# Fitting a nanobody to an acidic face of a HicB antitoxin

A surface that mixes carboxylates with hydrophobic side chains poses a chemical problem: covering the nonpolar groups is favorable, but stripping water from the neighboring charges is costly unless they find new partners. The target here, a HicB family antitoxin of a type II toxin-antitoxin system from Gammaproteobacteria, presented such a surface across its strands and an adjoining helix.

Target sequence: MNSNILKHKGQVGSIEHDLDRGLLYGKLLFINDLVTYEAENLRALEQEFRVSVDEYLADCAAMGIEPNKPFKGSFNIRIGRELHKKLALKAAGEGLGLNEAVQLAVERFVVGEERY

Starting nanobody: DVQLVESGGGLVQPGGSLRLSCAASGFVSSLYRMGWFRQAPGKEREFIGAINLKFGIVYYAISERGRFTISRDNSKNTLYLQMNSLRPEDTAVYYCAASTRPAGYSSYPEYYDYWGQGTLVTVSS

A model of the two together, with the target as the first chain:
């Protein structure tokens, strides 16, 4: 199982590599600021990532700033005209708003894609 | 303990290019990151980008569109900012900054322990 994402205390970070220099690096995702971490191996990278998250959260608290949350529950999608029409018609037939119908579809996808 | 001196600022026409330099001296072995900021009149200091001095990895502000390039010399004592396709809104005082913190925020001015006095860049016809 491959993972390109690190997670700690609700923050998400990338895993990137520079194979020529033998380095790993990354940054916190879905925030308005730039928070980075670097290491020579994956174990050290995970440690640097966790430190970076802890410092980010502590600095936000000290400055009275709400940390940017990586997932706000709202996003734009493009599903094509045919699927959009089918979804809208099905939702209307079931007494659902379009957002509700999309949420149900997404819930089914997320539950069905859970991996160990 | 560390001194940063910027140079290379001046007047340039729109569409032009300019290369800024930042010479670091003193106890430079303590530095972890160096970066560039700018401040236009009446605005807050804006992060441009930074380099991790140990690993040489360069990070740019999310708003940066690839017109600016950060590099350093082989001695790692001089940081450069190459600015291309300059526009009037790039007019600002440009600051070099350095940090001794191994982790944390690269884009917050509070992360940086040392600052140069700045060099003025004016983009005007």
């Amino acid at each position: 199982m491959n993972s390109n994402i690190l997670k700690h205390k609700g923050q998400v970070g990338s895993i990137e590599h520079d194979l020529d220099r033998g380095l790993l690096y990354g940054k916190l995702l879905f925030i308005n600021d730039l928070v980075t971490y670097e290491a020579e191996n994956l174990r050290a990278l995970e440690q640097e990532f966790r430190v970076s998250v802890d410092e980010y959260l502590a600095d936000c608290a000290a400055m009275g700033i709400e940390p940017n949350k990586p997932f706000k529950g709202s996003f734009n999608i493009r599903i094509g005209r045919e699927l959009h029409k089918k979804l809208a018609l099905k939702a209307a037939g079931e007494g659902l708003g379009l957002n509700e119908a999309v949420q149900l579809a997404v819930e089914r996808f997320v539950v069905g894609e859970e991996r160990y | 303990d560390v001194q940063l001196v910027e140079s290379g600022g001046g007047l340039v026409q729109p569409g032009g290019s300019l290369r800024l330099s930042c010479a670091a001296s003193g106890f430079v072995s303590s530095l972890y990151r160096m970066g560039w900021f700018r401040q236009a009149p009446g605005k807050e200091r804006e992060f441009i980008g930074a380099i991790n001095l140990k690993f040489g990895i360069v990070y740019y502000a999310i708003s940066e569109r690839g017109r600016f390039t950060i590099s350093r010399d082989n001695s790692k004592n001089t940081l450069y900012l190459q600015m291309n396709s300059l526009r009037p809104e790039d007019t600002a005082v440009y600051y070099c900054a350095a940090s001794t913190r191994p982790a944390g925020y690269s884009s917050y001015p509070e992360y940086y322990d040392y600052w140069g006095q700045g060099t003025l860049v004016t983009v005007s016809s």

All structures and binding outcomes described here were computed, and none was measured. Residues are numbered sequentially along each chain, not by an antibody scheme. Each step mutated the parent, meaning the best design up to that point.

## Phe55Trp

Given Phe55Trp, the variant was expected to bind about as well as the parent, which was retained. In CDR2, Phe55 lay against target Leu23, Glu38, Ala39 and Glu40, with a backbone hydrogen bond to target Arg21. Tryptophan kept all but the Ala39 contact, suggesting that a larger ring fitted but added little.

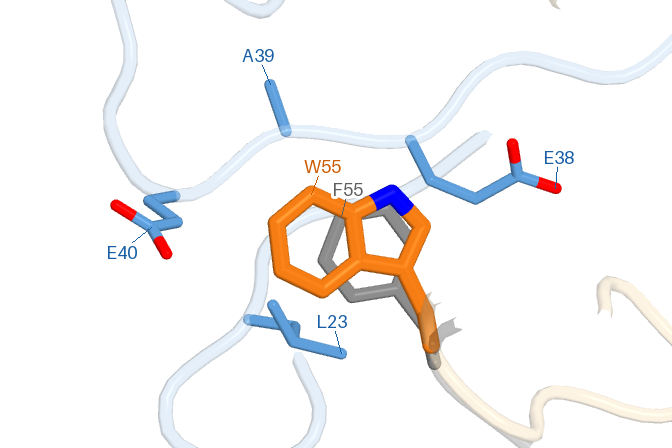
Phe55Trp is shown with the old side chain gray, the new one orange, and target Leu23, Glu38, Ala39 and Glu40 blue. Throughout, dashed lines are the polar contacts of just the one model drawn; the text follows the consensus of the predictions, so the two can differ.

## Tyr59Phe/Ser107Arg

With Tyr59Phe/Ser107Arg, engagement with the target was predicted to be impaired. CDR2 Tyr59 had hydrogen-bonded to target Glu38, and CDR3 Ser107 to target Asp33 and the Leu34 backbone. The variant could not be placed reliably, and losing either hydroxyl might have been responsible.

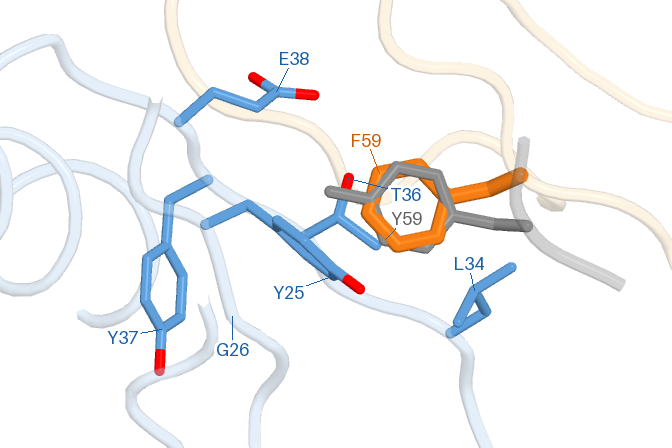
Tyr59Phe is shown among target Tyr25, Leu34, Thr36 and Glu38.

## Ile57Ser

Ile57Ser appeared to impair modelled binding. In CDR2, Ile57 had rested against the ring of target Tyr25. No dependable arrangement emerged for the variant, but a small polar serine would plausibly cover that ring less well.

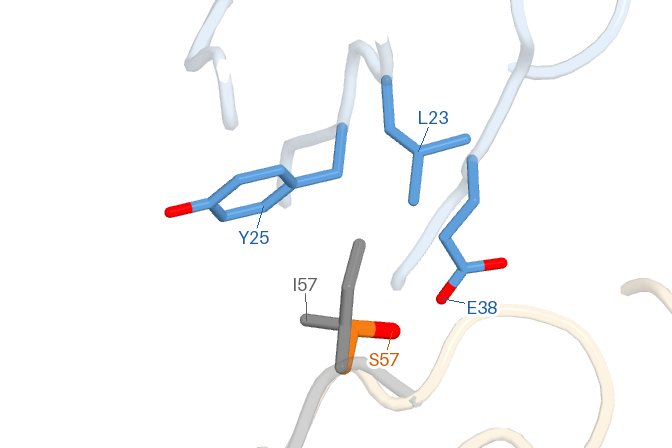
Ile57Ser is overlaid on the parent's pose beside target Leu23, Tyr25 and Glu38.

## Tyr108Arg

Once Tyr108Arg was made, recognition of the target was predicted to improve. The CDR3 tyrosine had touched target Asp33 and Met63, whereas arginine formed a salt bridge with Asp33. Pairing this loop carboxylate apparently outweighed the loss of hydrogen bonds from binder Ser107 to target Asp33 and from the binder's Phe55 backbone to target Arg21. This variant became the parent.

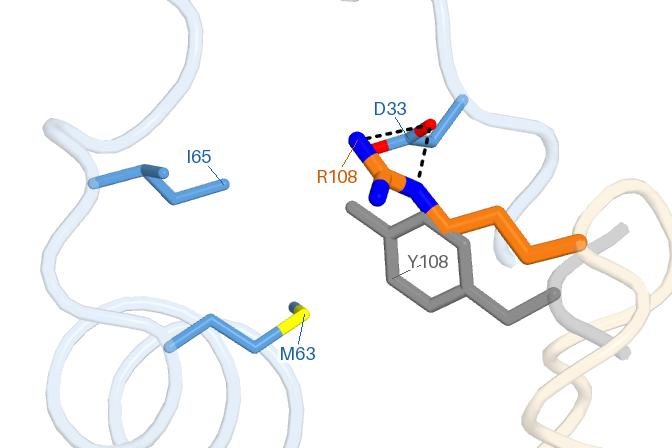
Tyr108Arg is shown with target Asp33, Met63 and Ile65.

## Tyr59Leu/Ser107Val

Computed binding strength for Tyr59Leu/Ser107Val was far lower than for the parent. Binder Tyr59 had contacted target Tyr25, Thr36 and Glu38, while binder Ser107 bonded to the target's Leu34 backbone. Aliphatic replacements cannot make side-chain hydrogen bonds, a possible explanation, although there was no trustworthy structure to confirm it.

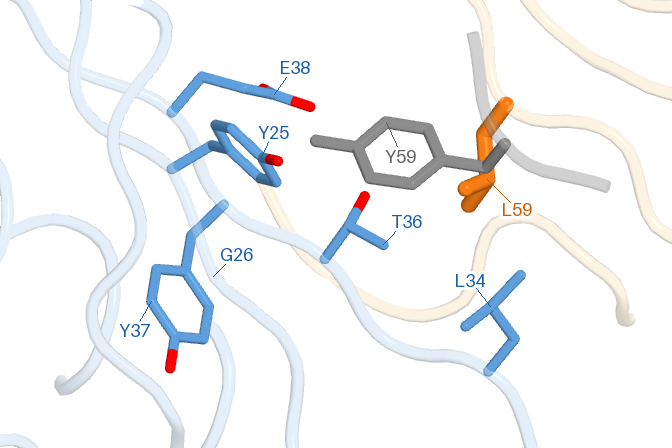
Tyr59Leu is shown near target Tyr25, Leu34, Thr36 and Glu38.

## Tyr105Arg/Ser107Arg

Given Tyr105Arg/Ser107Arg, binding was expected to fall far short of the parent's. CDR3 Tyr105 had nestled against target Val35, Tyr56 and Asp59, and binder Ser107 against target Leu34. The new geometry was uncertain, but extra positive charge evidently did not suit every part of this acidic surface.

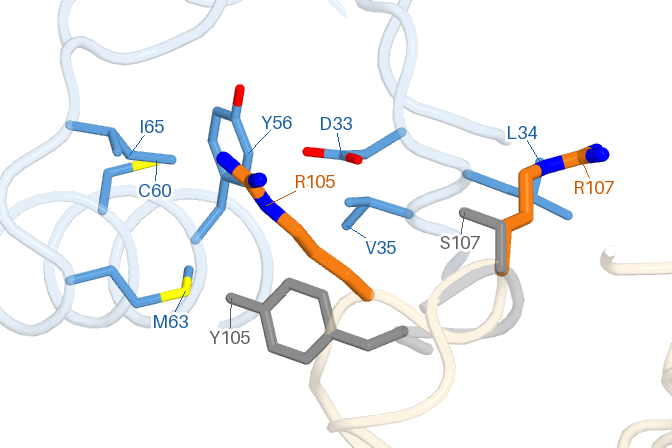
Tyr105Arg/Ser107Arg is overlaid on the parent's pose near target Asp33, Leu34, Val35 and Tyr56.

## Ala103Ser/Tyr105Thr

When the binder took on Ala103Ser/Tyr105Thr in CDR3, its predicted engagement was enhanced. Ser103, like the alanine, only grazed the target helix. Thr105 gave up the tyrosine's contact with target Tyr56, touched target Asp33 and Val35, and hydrogen-bonded to target Asp59 through both backbone and side chain.

Nearby, binder Ser106 and Ser107 gained hydrogen bonds to target Leu34 and Asp33 respectively, while binder Tyr111 lost its hold on target Asp59. The loop may have seated better, though neither mutation was tested alone. Both were carried forward.

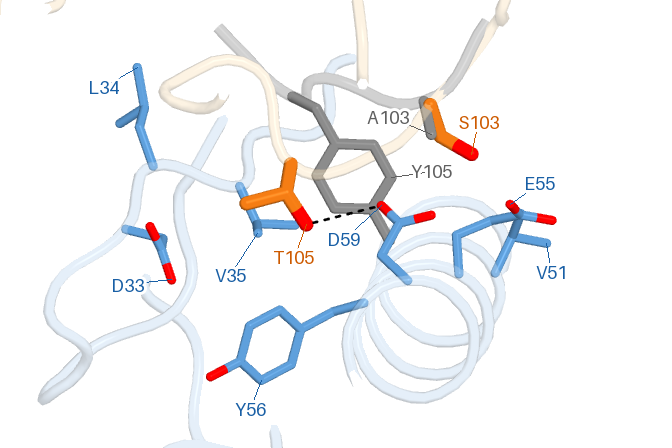
Ala103Ser/Tyr105Thr is shown with target Asp33, Val35, Glu55, Tyr56 and Asp59.

## Phe55Val

Phe55Val appeared to impair computed binding severely, leaving no credible pose. The phenyl ring had spanned target Leu23, Glu38 and Glu40. Since tryptophan had been tolerated, the position probably needed a broad side chain with more reach than valine.

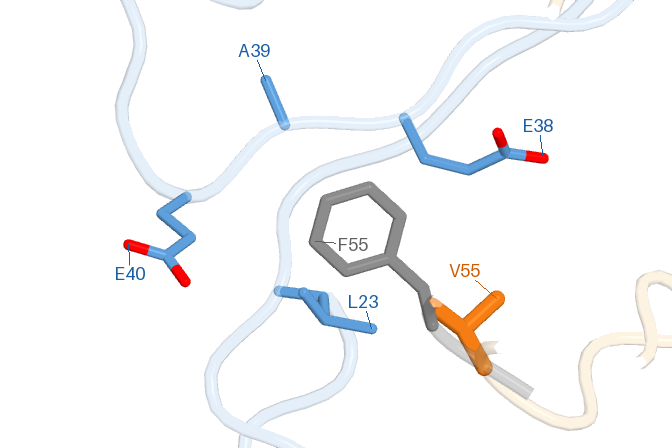
Phe55Val is shown beside target Leu23, Glu38, Ala39 and Glu40.

## Ser106Gly

With Ser106Gly, recognition was predicted to deteriorate sharply. CDR3 Ser106 had bonded to the backbone of target Leu34 through both its own backbone and its hydroxyl. Glycine removed the hydroxyl and may have loosened the loop, although the variant's placement was unresolved.

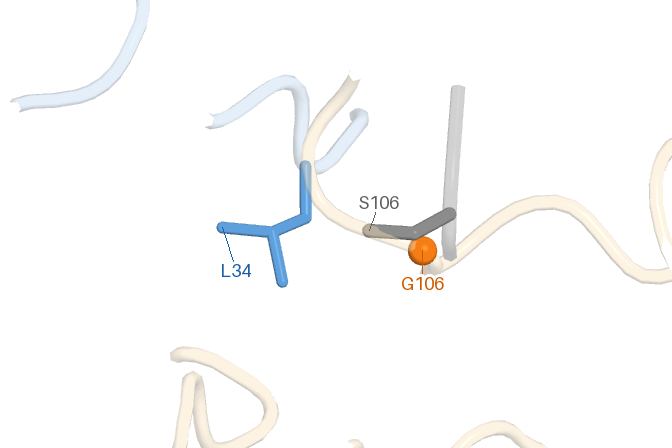
Ser106Gly is overlaid on the parent's pose next to target Leu34.

## Gly56Trp/Arg108Gln

Modelled binding strength for Gly56Trp/Arg108Gln seemed level with the parent's, but the pose differed. In CDR2, Trp56 exchanged glycine's backbone bond to target Arg21 for one to the backbone of target Thr36. Binder Gln108 lost the salt bridge to target Asp33 and found no lasting partner. The shift obscured each mutation's effect, and the parent was kept.

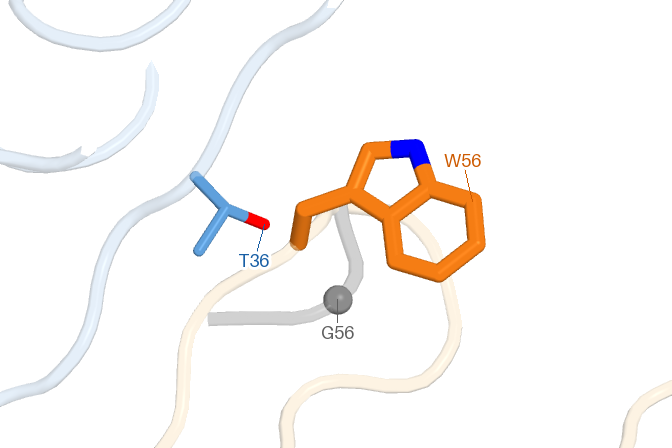
Gly56Trp is shown near target Thr36, with the parent laid onto the new pose.

## Ser103Gln/Gly104Met

Given Ser103Gln/Gly104Met, the variant was expected to fall short of the parent in binding. In CDR3, Gln103 reached further than serine, hydrogen-bonding to target Glu48 and contacting Val51 and Glu55, while position 104 remained peripheral. However, binder Thr105 lost its backbone bond to target Asp59, and CDR2 lost some packing. Local gains may have come at the expense of the wider fit.

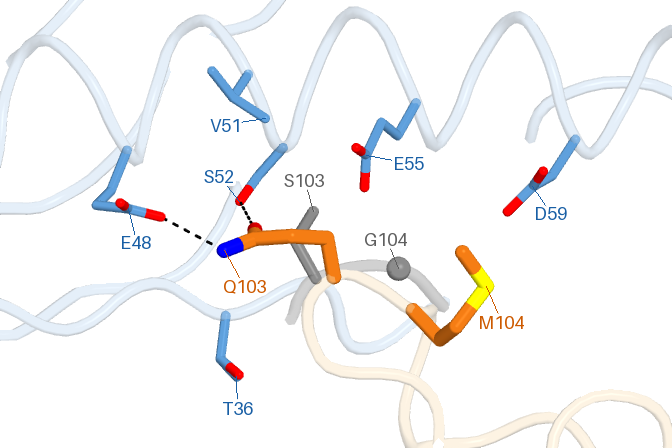
Ser103Gln/Gly104Met is shown with target Glu48, Val51, Glu55 and Asp59.

## Gly56Ala/Ile57Val

With Gly56Ala/Ile57Val, predicted engagement was probably impaired. Binder Ala56 kept the backbone bond to target Arg21, and binder Val57, like isoleucine, touched target Leu23, Tyr25 and Glu38. The contacts did not explain the difference.

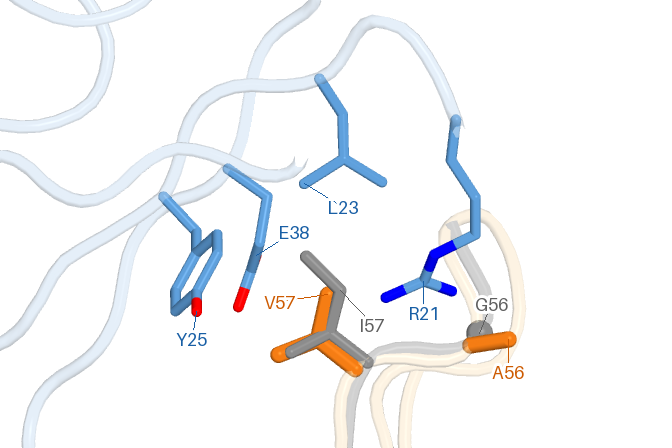
Gly56Ala/Ile57Val is shown beside target Arg21, Leu23, Tyr25 and Glu38.

## Ser103Asp

Ser103Asp appeared to impair modelled binding greatly. Serine had only brushed target Val51, Ser52 and Glu55. No reliable complex emerged, unlike with neutral alanine, serine or glutamine here, so repulsion from target Glu55 was a reasonable inference.

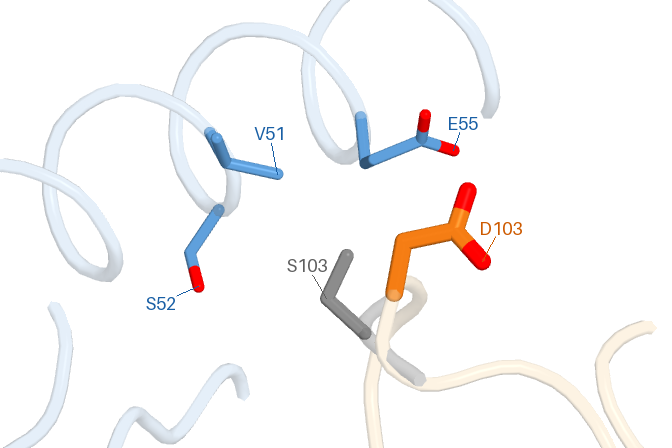
Ser103Asp is overlaid on the parent's pose by target Val51, Ser52 and Glu55.

## Gly56Gln/Ser107Ile

Once Gly56Gln/Ser107Ile was made, recognition was expected to deteriorate markedly. Binder Gln56 lost the bond to target Arg21. Binder Ile107 still touched target Asp33 and bonded to it through the main chain, but serine's hydroxyl bonds were gone, as was the backbone bond from binder Thr105 to target Asp59. Bulk at either position may have displaced the loops.

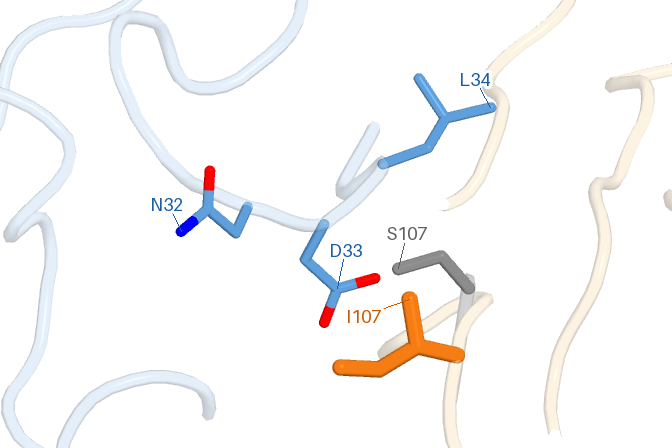
Ser107Ile is shown with target Asn32, Asp33 and Leu34.

## Arg33Lys/Arg101Lys

Predicted binding strength for Arg33Lys/Arg101Lys was far lower than for the parent, with no well-defined pose. CDR1 Arg33 had bonded to target Thr36 and paired with Glu38, while CDR3 Arg101 bridged target Glu55 and Asp59. Lysine preserved the charge, so at least one site probably depended on arginine's reach or its flat, hydrogen-bonding guanidinium group.

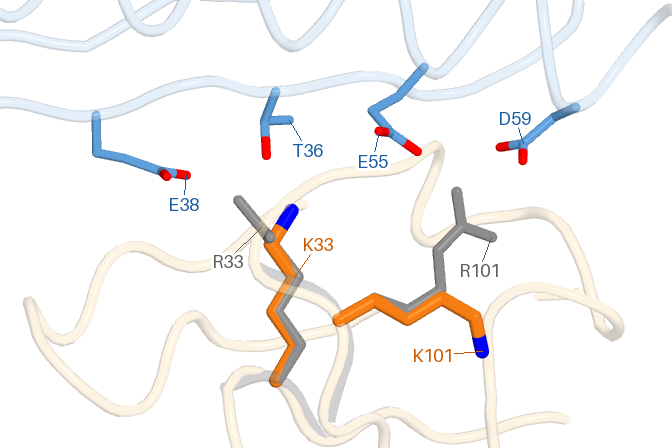
Arg33Lys/Arg101Lys is overlaid on the parent's pose with target Thr36, Glu38, Glu55 and Asp59.

## Thr105Ile/Glu110Trp

Given Thr105Ile/Glu110Trp, the variant was expected to surpass the parent in binding. Binder Ile105 lost threonine's hydroxyl bond to target Asp59 but kept the backbone bond and added packing against target Tyr56 and Asp59. Also in CDR3, Glu110 had touched only target Met63, whereas tryptophan covered Asp59, Ala62 and Met63.

Broader nonpolar contact and less negative charge may both have helped, despite binder Ser107 losing contact with target Asp33. The mutations were not separated, and both were kept.

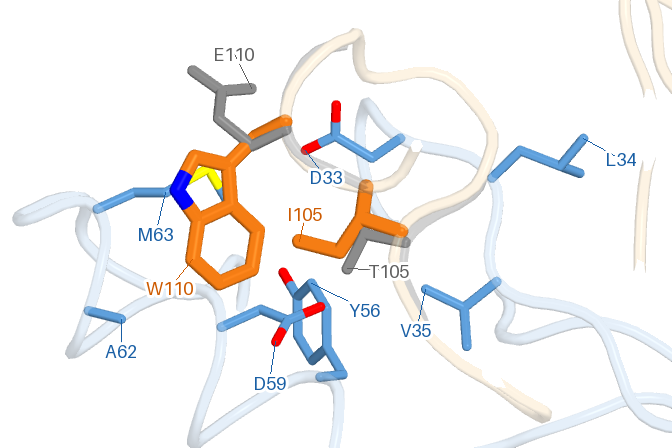
Thr105Ile/Glu110Trp is shown with target Val35, Tyr56, Asp59, Ala62 and Met63.

## What the target favored

The best design carried Ala103Ser/Tyr105Ile/Tyr108Arg/Glu110Trp. It was predicted to bind far better than the start, with moderate confidence in its modelled interface.

Final nanobody: DVQLVESGGGLVQPGGSLRLSCAASGFVSSLYRMGWFRQAPGKEREFIGAINLKFGIVYYAISERGRFTISRDNSKNTLYLQMNSLRPEDTAVYYCAASTRPSGISSRPWYYDYWGQGTLVTVSS

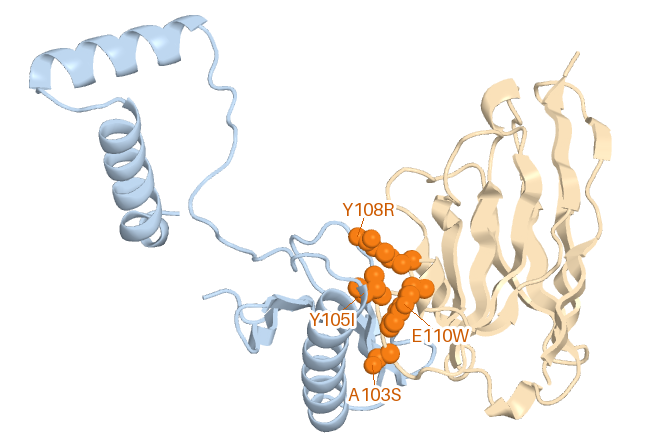
The final complex is shown with the target pale blue, the binder pale orange, and side chains differing from the start as orange spheres.

Along the target's strands, the predictions favored an aromatic residue at binder position 55, hydrophobic Ile57, and binder Arg33, Asn52 and Tyr59 as polar partners for target Glu38. In CDR3, they favored Ser106 and Ser107 against the target's Leu34 backbone, Arg101 facing target Glu55 and Asp59, and Arg108 facing target Asp33. Binder Ile105 and Trp110, favored as a pair, extended coverage of the helix.

The predictions argued against an acid at binder position 103, small replacements at 55 or 57, and glycine at 106. Paired mutations also cautioned against replacing Ser107 or exchanging the binder's Arg33 and Arg101 for lysine. Overall, they favored well-placed arginines and broad nonpolar contacts, with small hydrogen-bonding residues wherever the backbones met closely in CDR3.